Replacements in a minibinder against a molybdopterin-binding oxidoreductase

The target is a molybdopterin-binding oxidoreductase from Fodinicola feengrottensis.

Target sequence: MRTIRFLALSAAAVATAAALSSAAAPTAAAPATPAHQWCKGGAVISGNVSRPGCASAASLAKLAQKTVTVTFSSSAGNQTHTFSGPLLLDVITAAKPRFPSTVKNVQLRYAVLATGSDDYQATVAWGEFDPKFAGKQILVATKQDGVALAMPRLVVPGDTAGGRYVSDVVSLRLGRPFL

Starting binder sequence: DDEEEYPSFFDYLRKYLPRFSPEGARVLRRLRDRYYRVASSSSSSSSSRELAREIFYEAVRLFERLSLEQERQ

In silico complex, binder last:
Amino acid sequence: MRTIRFLALSAAAVATAAALSSAAAPTAAAPATPAHQWCKGGAVISGNVSRPGCASAASLAKLAQKTVTVTFSSSAGNQTHTFSGPLLLDVITAAKPRFPSTVKNVQLRYAVLATGSDDYQATVAWGEFDPKFAGKQILVATKQDGVALAMPRLVVPGDTAGGRYVSDVVSLRLGRPFL
Amino acid sequence: DDEEEYPSFFDYLRKYLPRFSPEGARVLRRLRDRYYRVASSSSSSSSSRELAREIFYEAVRLFERLSLEQERQ
């Protein structure tokens, strides 16, 4: 991830070492161990779930399919597309979220971190896609405009800009922000 | 549920065990060995298949935890 290099502050001892320490700092592990590469052709479902696994195209196809047509802004102008795939809610529910039963509405403290193959990330809070709350039909899309995607794409209907439409999703991790 | 992903995960894991701490690698290796021991007997019992699956889930969760800890260094 490009942002890891920002931790140059751990650099050693001097102002010029701030630039050199970004090159020499022990705070950046050279290659991150990619927790998702074992899941070929799909996204690893993980985090606060009891049944983590690989959401391959085949496993995603076994879930109920939804189709949405959305428009979002991008640097290339407005994009209108039709996406198909299972709801994010159904994908995460299949992995059996582990919510503490002693905290009322504890799921509202949780979010899904989607990671693309280029390490781009976006977060969706549980309350955005839970039908008891915002109920957005957020998809883990496997088709775009009738064409199968090589890797799933996150689709966030209602967003004005397309920045949460993470392409080539390799990881969907359920967790609590701000622990 | 008894998909190719379980052996695929443990084969992938083998490449990455040296990157983790000795303690983490040891625990993951024990889970892998336990998985294969249970899986080799799974043709005789549905409870053995369930146990193999639970071992897989535990190994994936630990692998993720160790990977994230490594990224924070």

All structures and binding outcomes described here come from computational prediction, not from measurement.

The first variant carries Y16W, in the binder's first helix, and predicted affinity is essentially unchanged. Tyr16 lies against Thr33 and Pro34 in a target loop, while the larger tryptophan lies against Pro31 and Pro34. Prolines are good partners for aromatic rings, and either ring seems to serve here. The starting design remains the template, the best design so far, on which each new variant is built.

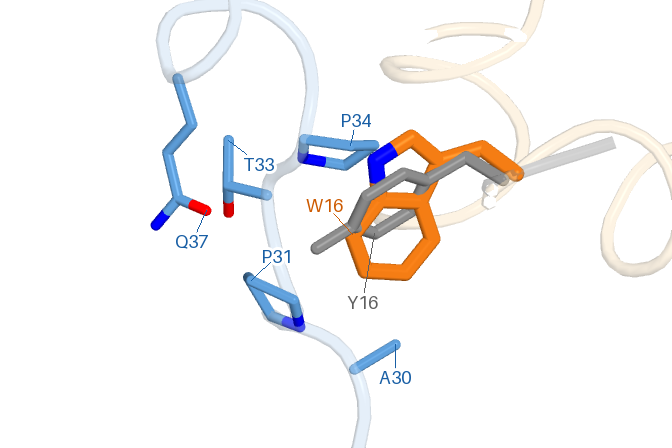
Y16W beside target Pro31, Thr33 and Pro34, with the old side chain in gray, the new one in orange and target residues in blue. These views use one predicted model apiece and draw its polar contacts as dashes; the discussion ignores those that don't recur across predictions.

E64D, in the third helix, is predicted to boost binding. Glu64 hydrogen-bonds to the target's Ser46 and to the backbone of Gly47. Aspartate, one methylene shorter, keeps both bonds, rests against Ser46 and adds a salt bridge to target Arg173. The charge is the same, so the benefit probably comes from placing it better. Elsewhere, binder Ser8 gains a hydrogen bond to the backbone of target Trp38, while binder Phe63 loses touch with that tryptophan. This variant becomes the template.

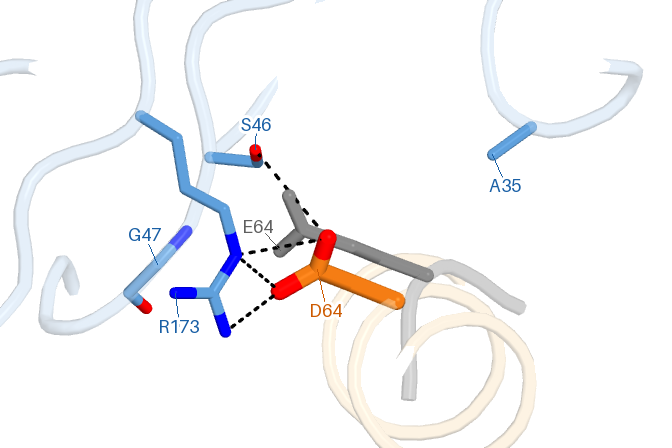
E64D with target Ser46, Gly47 and Arg173.

With P7I, in the first helix, predicted affinity rises. Neither proline nor isoleucine makes a lasting contact with the target here, and the small changes nearby, where binder Tyr12 gains target Thr33 and binder Tyr16 loses target Pro34, offer no clear explanation. Proline lacks the amide hydrogen used in helical hydrogen bonds, so removing it may steady the helix. Ile7 joins Asp64 in the template.

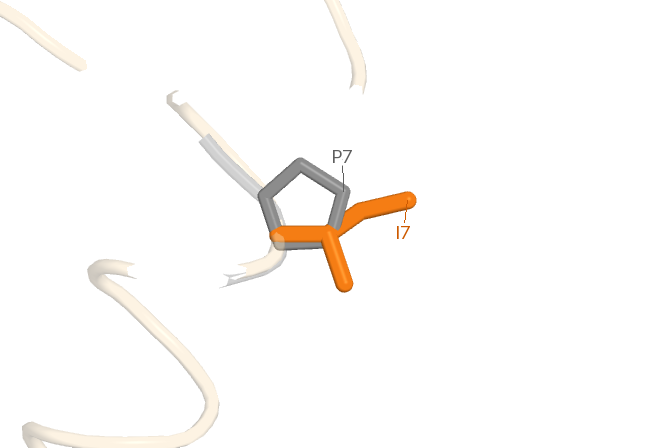
P7I, with no target residue near enough to be drawn.

F9Y, also in the first helix, is predicted to diminish binding sharply. Tyrosine still sits against the target's Trp38, as phenylalanine does, but binder Tyr12 and Tyr16 each lose a packing contact with the target loop, and binder Asp64 loses its bond to target Gly47. A new bond from Tyr12 to the backbone of target Ala35 evidently does not compensate. The site may be too snug or too nonpolar for an added hydroxyl. Phe9 stays.

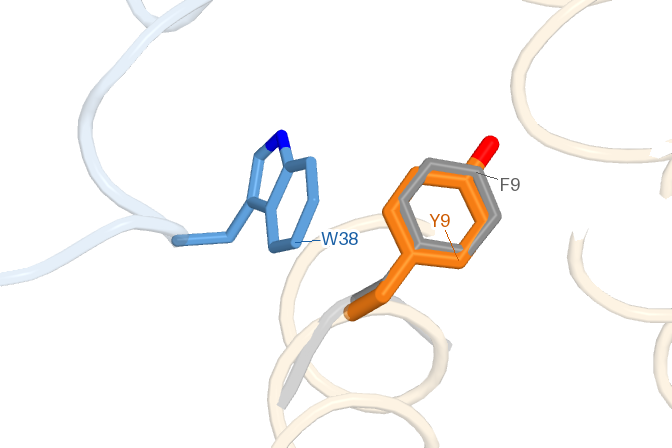
F9Y near target Trp38, with the old binder superimposed on the new pose.

The E5N variant is inferior to the template by the score. Glu5, early in the first helix, touches the target's Trp38 and Cys54 and hydrogen-bonds to the Cys54 backbone. Asparagine retains only the packing against Cys54, and the bond from binder Asp64 to target Gly47 also disappears. The shorter, neutral side chain probably cannot reach the backbone as the carboxylate does, and the template keeps Glu5.

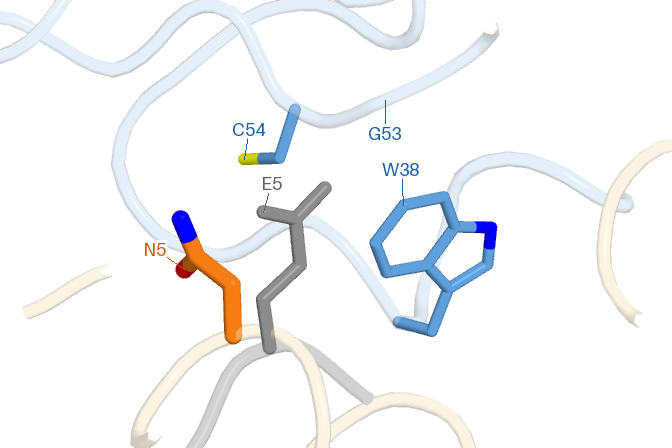
E5N with target Trp38, Gly53 and Cys54.

S8A leaves predicted binding about where it was. The binder's Ser8 hydrogen-bonds to the backbone of target Trp38, whereas alanine has no hydroxyl and only grazes that residue. The bond may be worth little, or alanine's preference for helices may offset its loss. The template is unchanged.

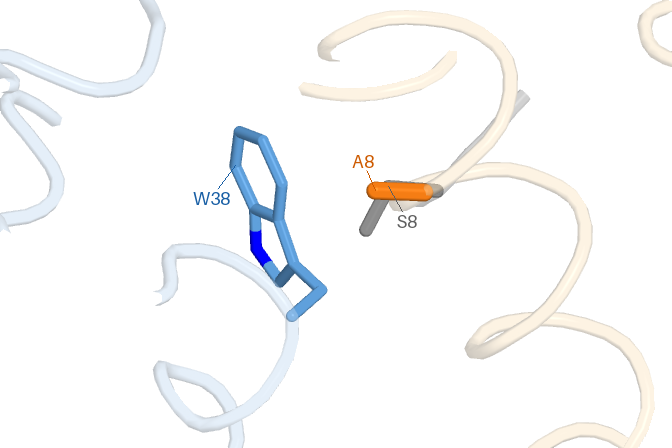
S8A next to target Trp38.

For F9I, the predicted effect is strongly negative. Phe9 presses against the target's Trp38, but with isoleucine the binder has no reliable modelled placement, so no new contacts can be described. Isoleucine is hydrophobic too, which suggests that the flat ring matters as well as the nonpolar character. The replacement is dropped.

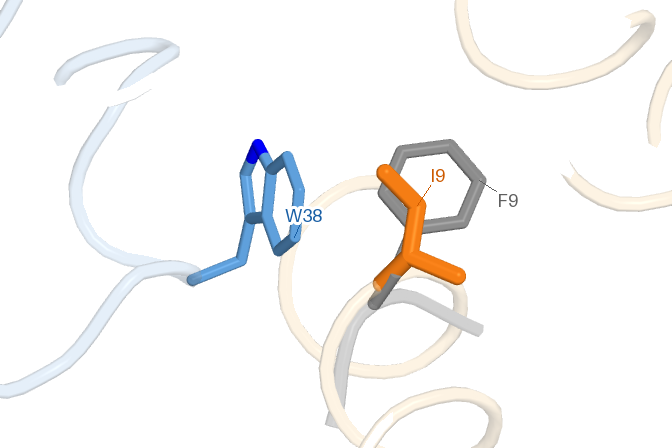
F9I near target Trp38, with the variant superimposed on the earlier design's pose.

F56Y, in the third helix, makes no appreciable difference to predicted affinity. Both rings lie against the target's Trp38 and Gly53, while binder Tyr12 and Tyr16 each give up a loop contact. Unlike position 9, this position appears to have room for a hydroxyl. The template keeps Phe56.

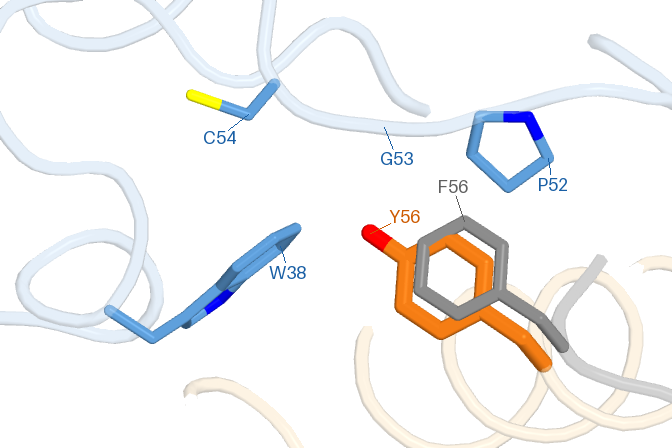
F56Y among target Trp38, Pro52, Gly53 and Cys54.

Predicted affinity falls steeply with F9V. Valine offers much less surface than the ring that meets target Trp38, and again the model cannot place the binder with confidence. Taken with the tyrosine and isoleucine results, this suggests that the site needs an aromatic ring with no polar tip. Phe9 is retained.

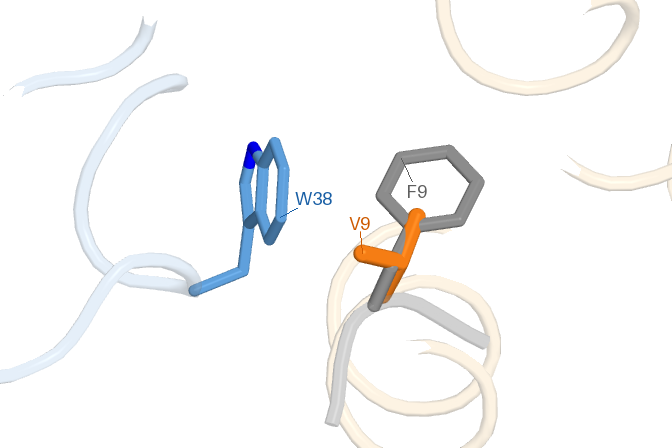
F9V near target Trp38, with the variant overlaid on the earlier design's pose.

The combination S8A/Y16W/E23A is level with the template by the score. Ala8 again forfeits the bond to the target's Trp38 backbone. In this template, Tyr16 hydrogen-bonds to the backbone of target Thr33 and touches Thr33 and Ala35; tryptophan exchanges these for packing against Pro31, Pro34 and Ala35. Position 23, in the second helix, has no regular target contact with either residue. Added nonpolar contact may balance the lost bonds, and none of the three is adopted.

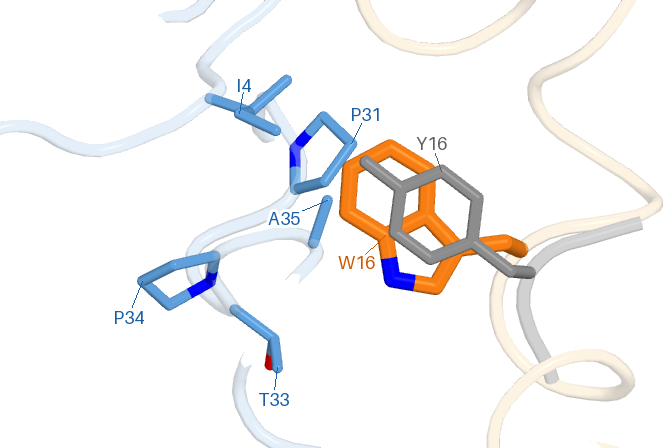
Y16W, one replacement in this variant, with target Pro31, Thr33, Pro34 and Ala35.

For Y16W/F56Y/L68Q, the predicted effect is positive. The binder shifts on the target, and Trp16 settles against target Pro34 in place of the tyrosine's contacts with Thr33 and Ala35. Tyr56 now hydrogen-bonds to target Trp38 while staying against Gly53, although binder Glu5 loses contact with Trp38. In the third helix, Gln68 lies against target Arg173 as leucine did, and its polar amide may better suit that charged neighbour. Y16W and F56Y were each neutral alone and L68Q has not been tried alone, so no single replacement can take the credit. All three enter the template.

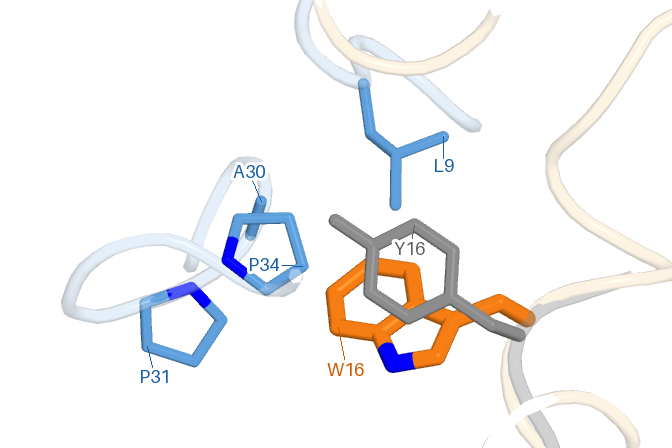
Y16W with target Leu9, Pro31 and Pro34, the old binder being superimposed on the new pose.

Q68F/E69Y/E71M, toward the end of the third helix, is predicted to diminish binding. Phe68 maintains the contact with target Arg173, Met71 newly reaches target Pro34, and Tyr69, like the glutamate before it, has no stable partner on the target. The binder also moves, and its Ser8 loses the bond to target Trp38. Extra hydrophobic bulk may disturb the fit, though the three effects cannot be separated. The template stands.

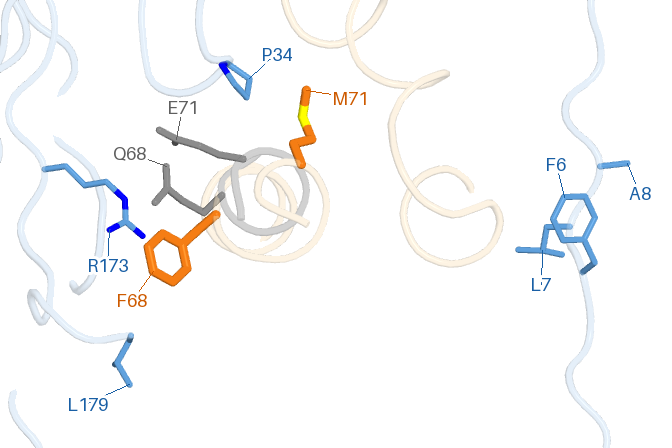
Q68F and E71M with target residues including Phe6, Pro34 and Arg173.

With E54D/S67D/R72W, all in the third helix, predicted affinity falls. None of the original residues holds a persistent target contact, and of the new ones only Asp67 does, against target Thr33, as the binder changes position. The contacts do not account for the decline, although two aspartates, which are poor helix formers, might weaken this helix. The variant is set aside.

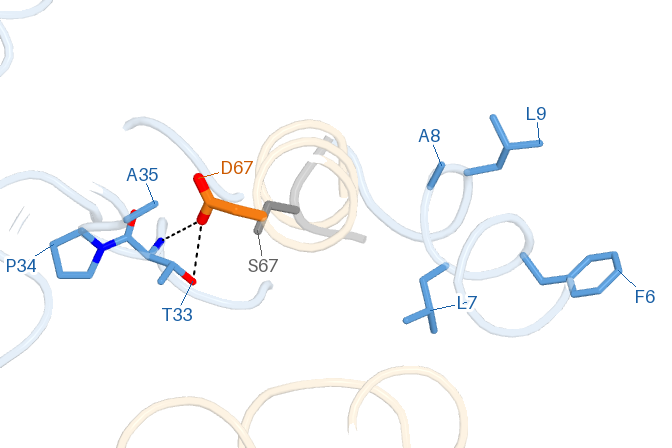
S67D, one replacement in this variant, near target Thr33, Pro34 and Ala35.

S67T/Q70L/E71Q has a roughly neutral predicted effect. The pose moves, Leu70 loses the contact that Gln70 makes with target Leu9, Gln71 just brushes target Thr33, and Thr67 is as uninvolved as the serine it replaces. These peripheral contacts seem to count for little, and the template stays as it is.

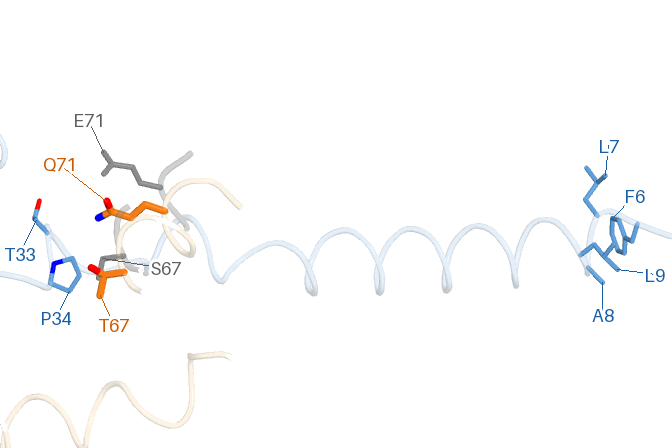
E71Q and S67T with target residues including Leu9, Thr33 and Pro34.

Y57S, in the third helix, is inferior by the score. Tyr57 covers the target's Arg51 and Pro52, whereas the small serine only skims Ser50, Arg51 and Pro52. The binder shifts, and its Arg53 bonds to the target's Pro52 backbone but also comes up against the like-charged Arg51. Lost ring packing, perhaps with some repulsion, is a plausible cause. Tyr57 is kept.

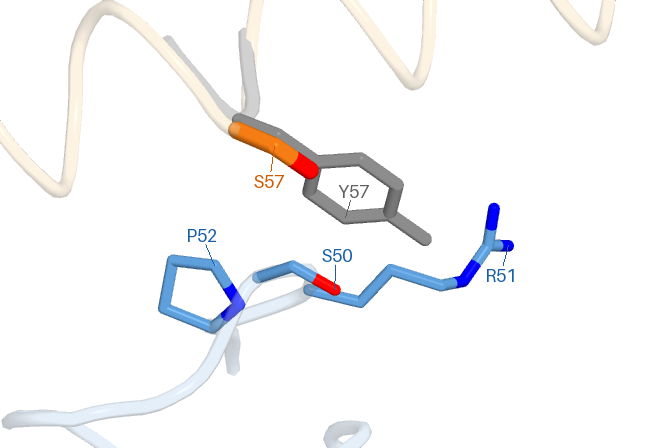
Y57S with target Ser50, Arg51 and Pro52.

The best design overall is the template carrying P7I/Y16W/F56Y/E64D/L68Q. It is far superior to the starting design by the score, and its interface is predicted with confidence.

Final binder sequence: DDEEEYISFFDYLRKWLPRFSPEGARVLRRLRDRYYRVASSSSSSSSSRELAREIYYEAVRLFDRLSQEQERQ

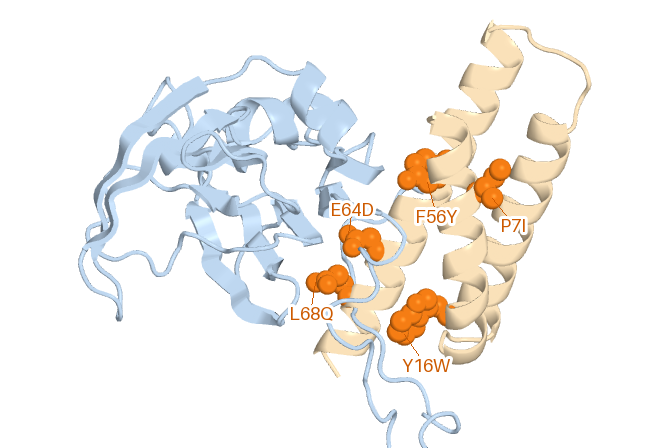
The final complex, with the target in pale blue, the binder in pale orange and the side chains that differ from the start as orange spheres.

The predictions favor a binder whose first and third helices surround the target's Trp38. Phenylalanine at binder position 9 is the strictest requirement found, supported by Tyr12, Val60 and Phe63, which also touch Trp38 but were never varied. They favor a large ring at binder position 57 over target Arg51 and Pro52, and accept tyrosine or tryptophan at 16 and phenylalanine or tyrosine at 56, with Trp16, Tyr56 and Gln68 doing best as a set.

Among the binder's polar residues, the predictions favor glutamate at 5 for the target's Cys54 backbone and aspartate at 64 for target Gly47 and Arg173, while the hydroxyl of Ser8 appears dispensable. They weigh against proline rather than isoleucine at 7, a hydroxyl-bearing or branched aliphatic side chain at 9, asparagine at 5 and serine at 57, and they show no benefit from the combinations that add hydrophobic bulk at the end of the third helix.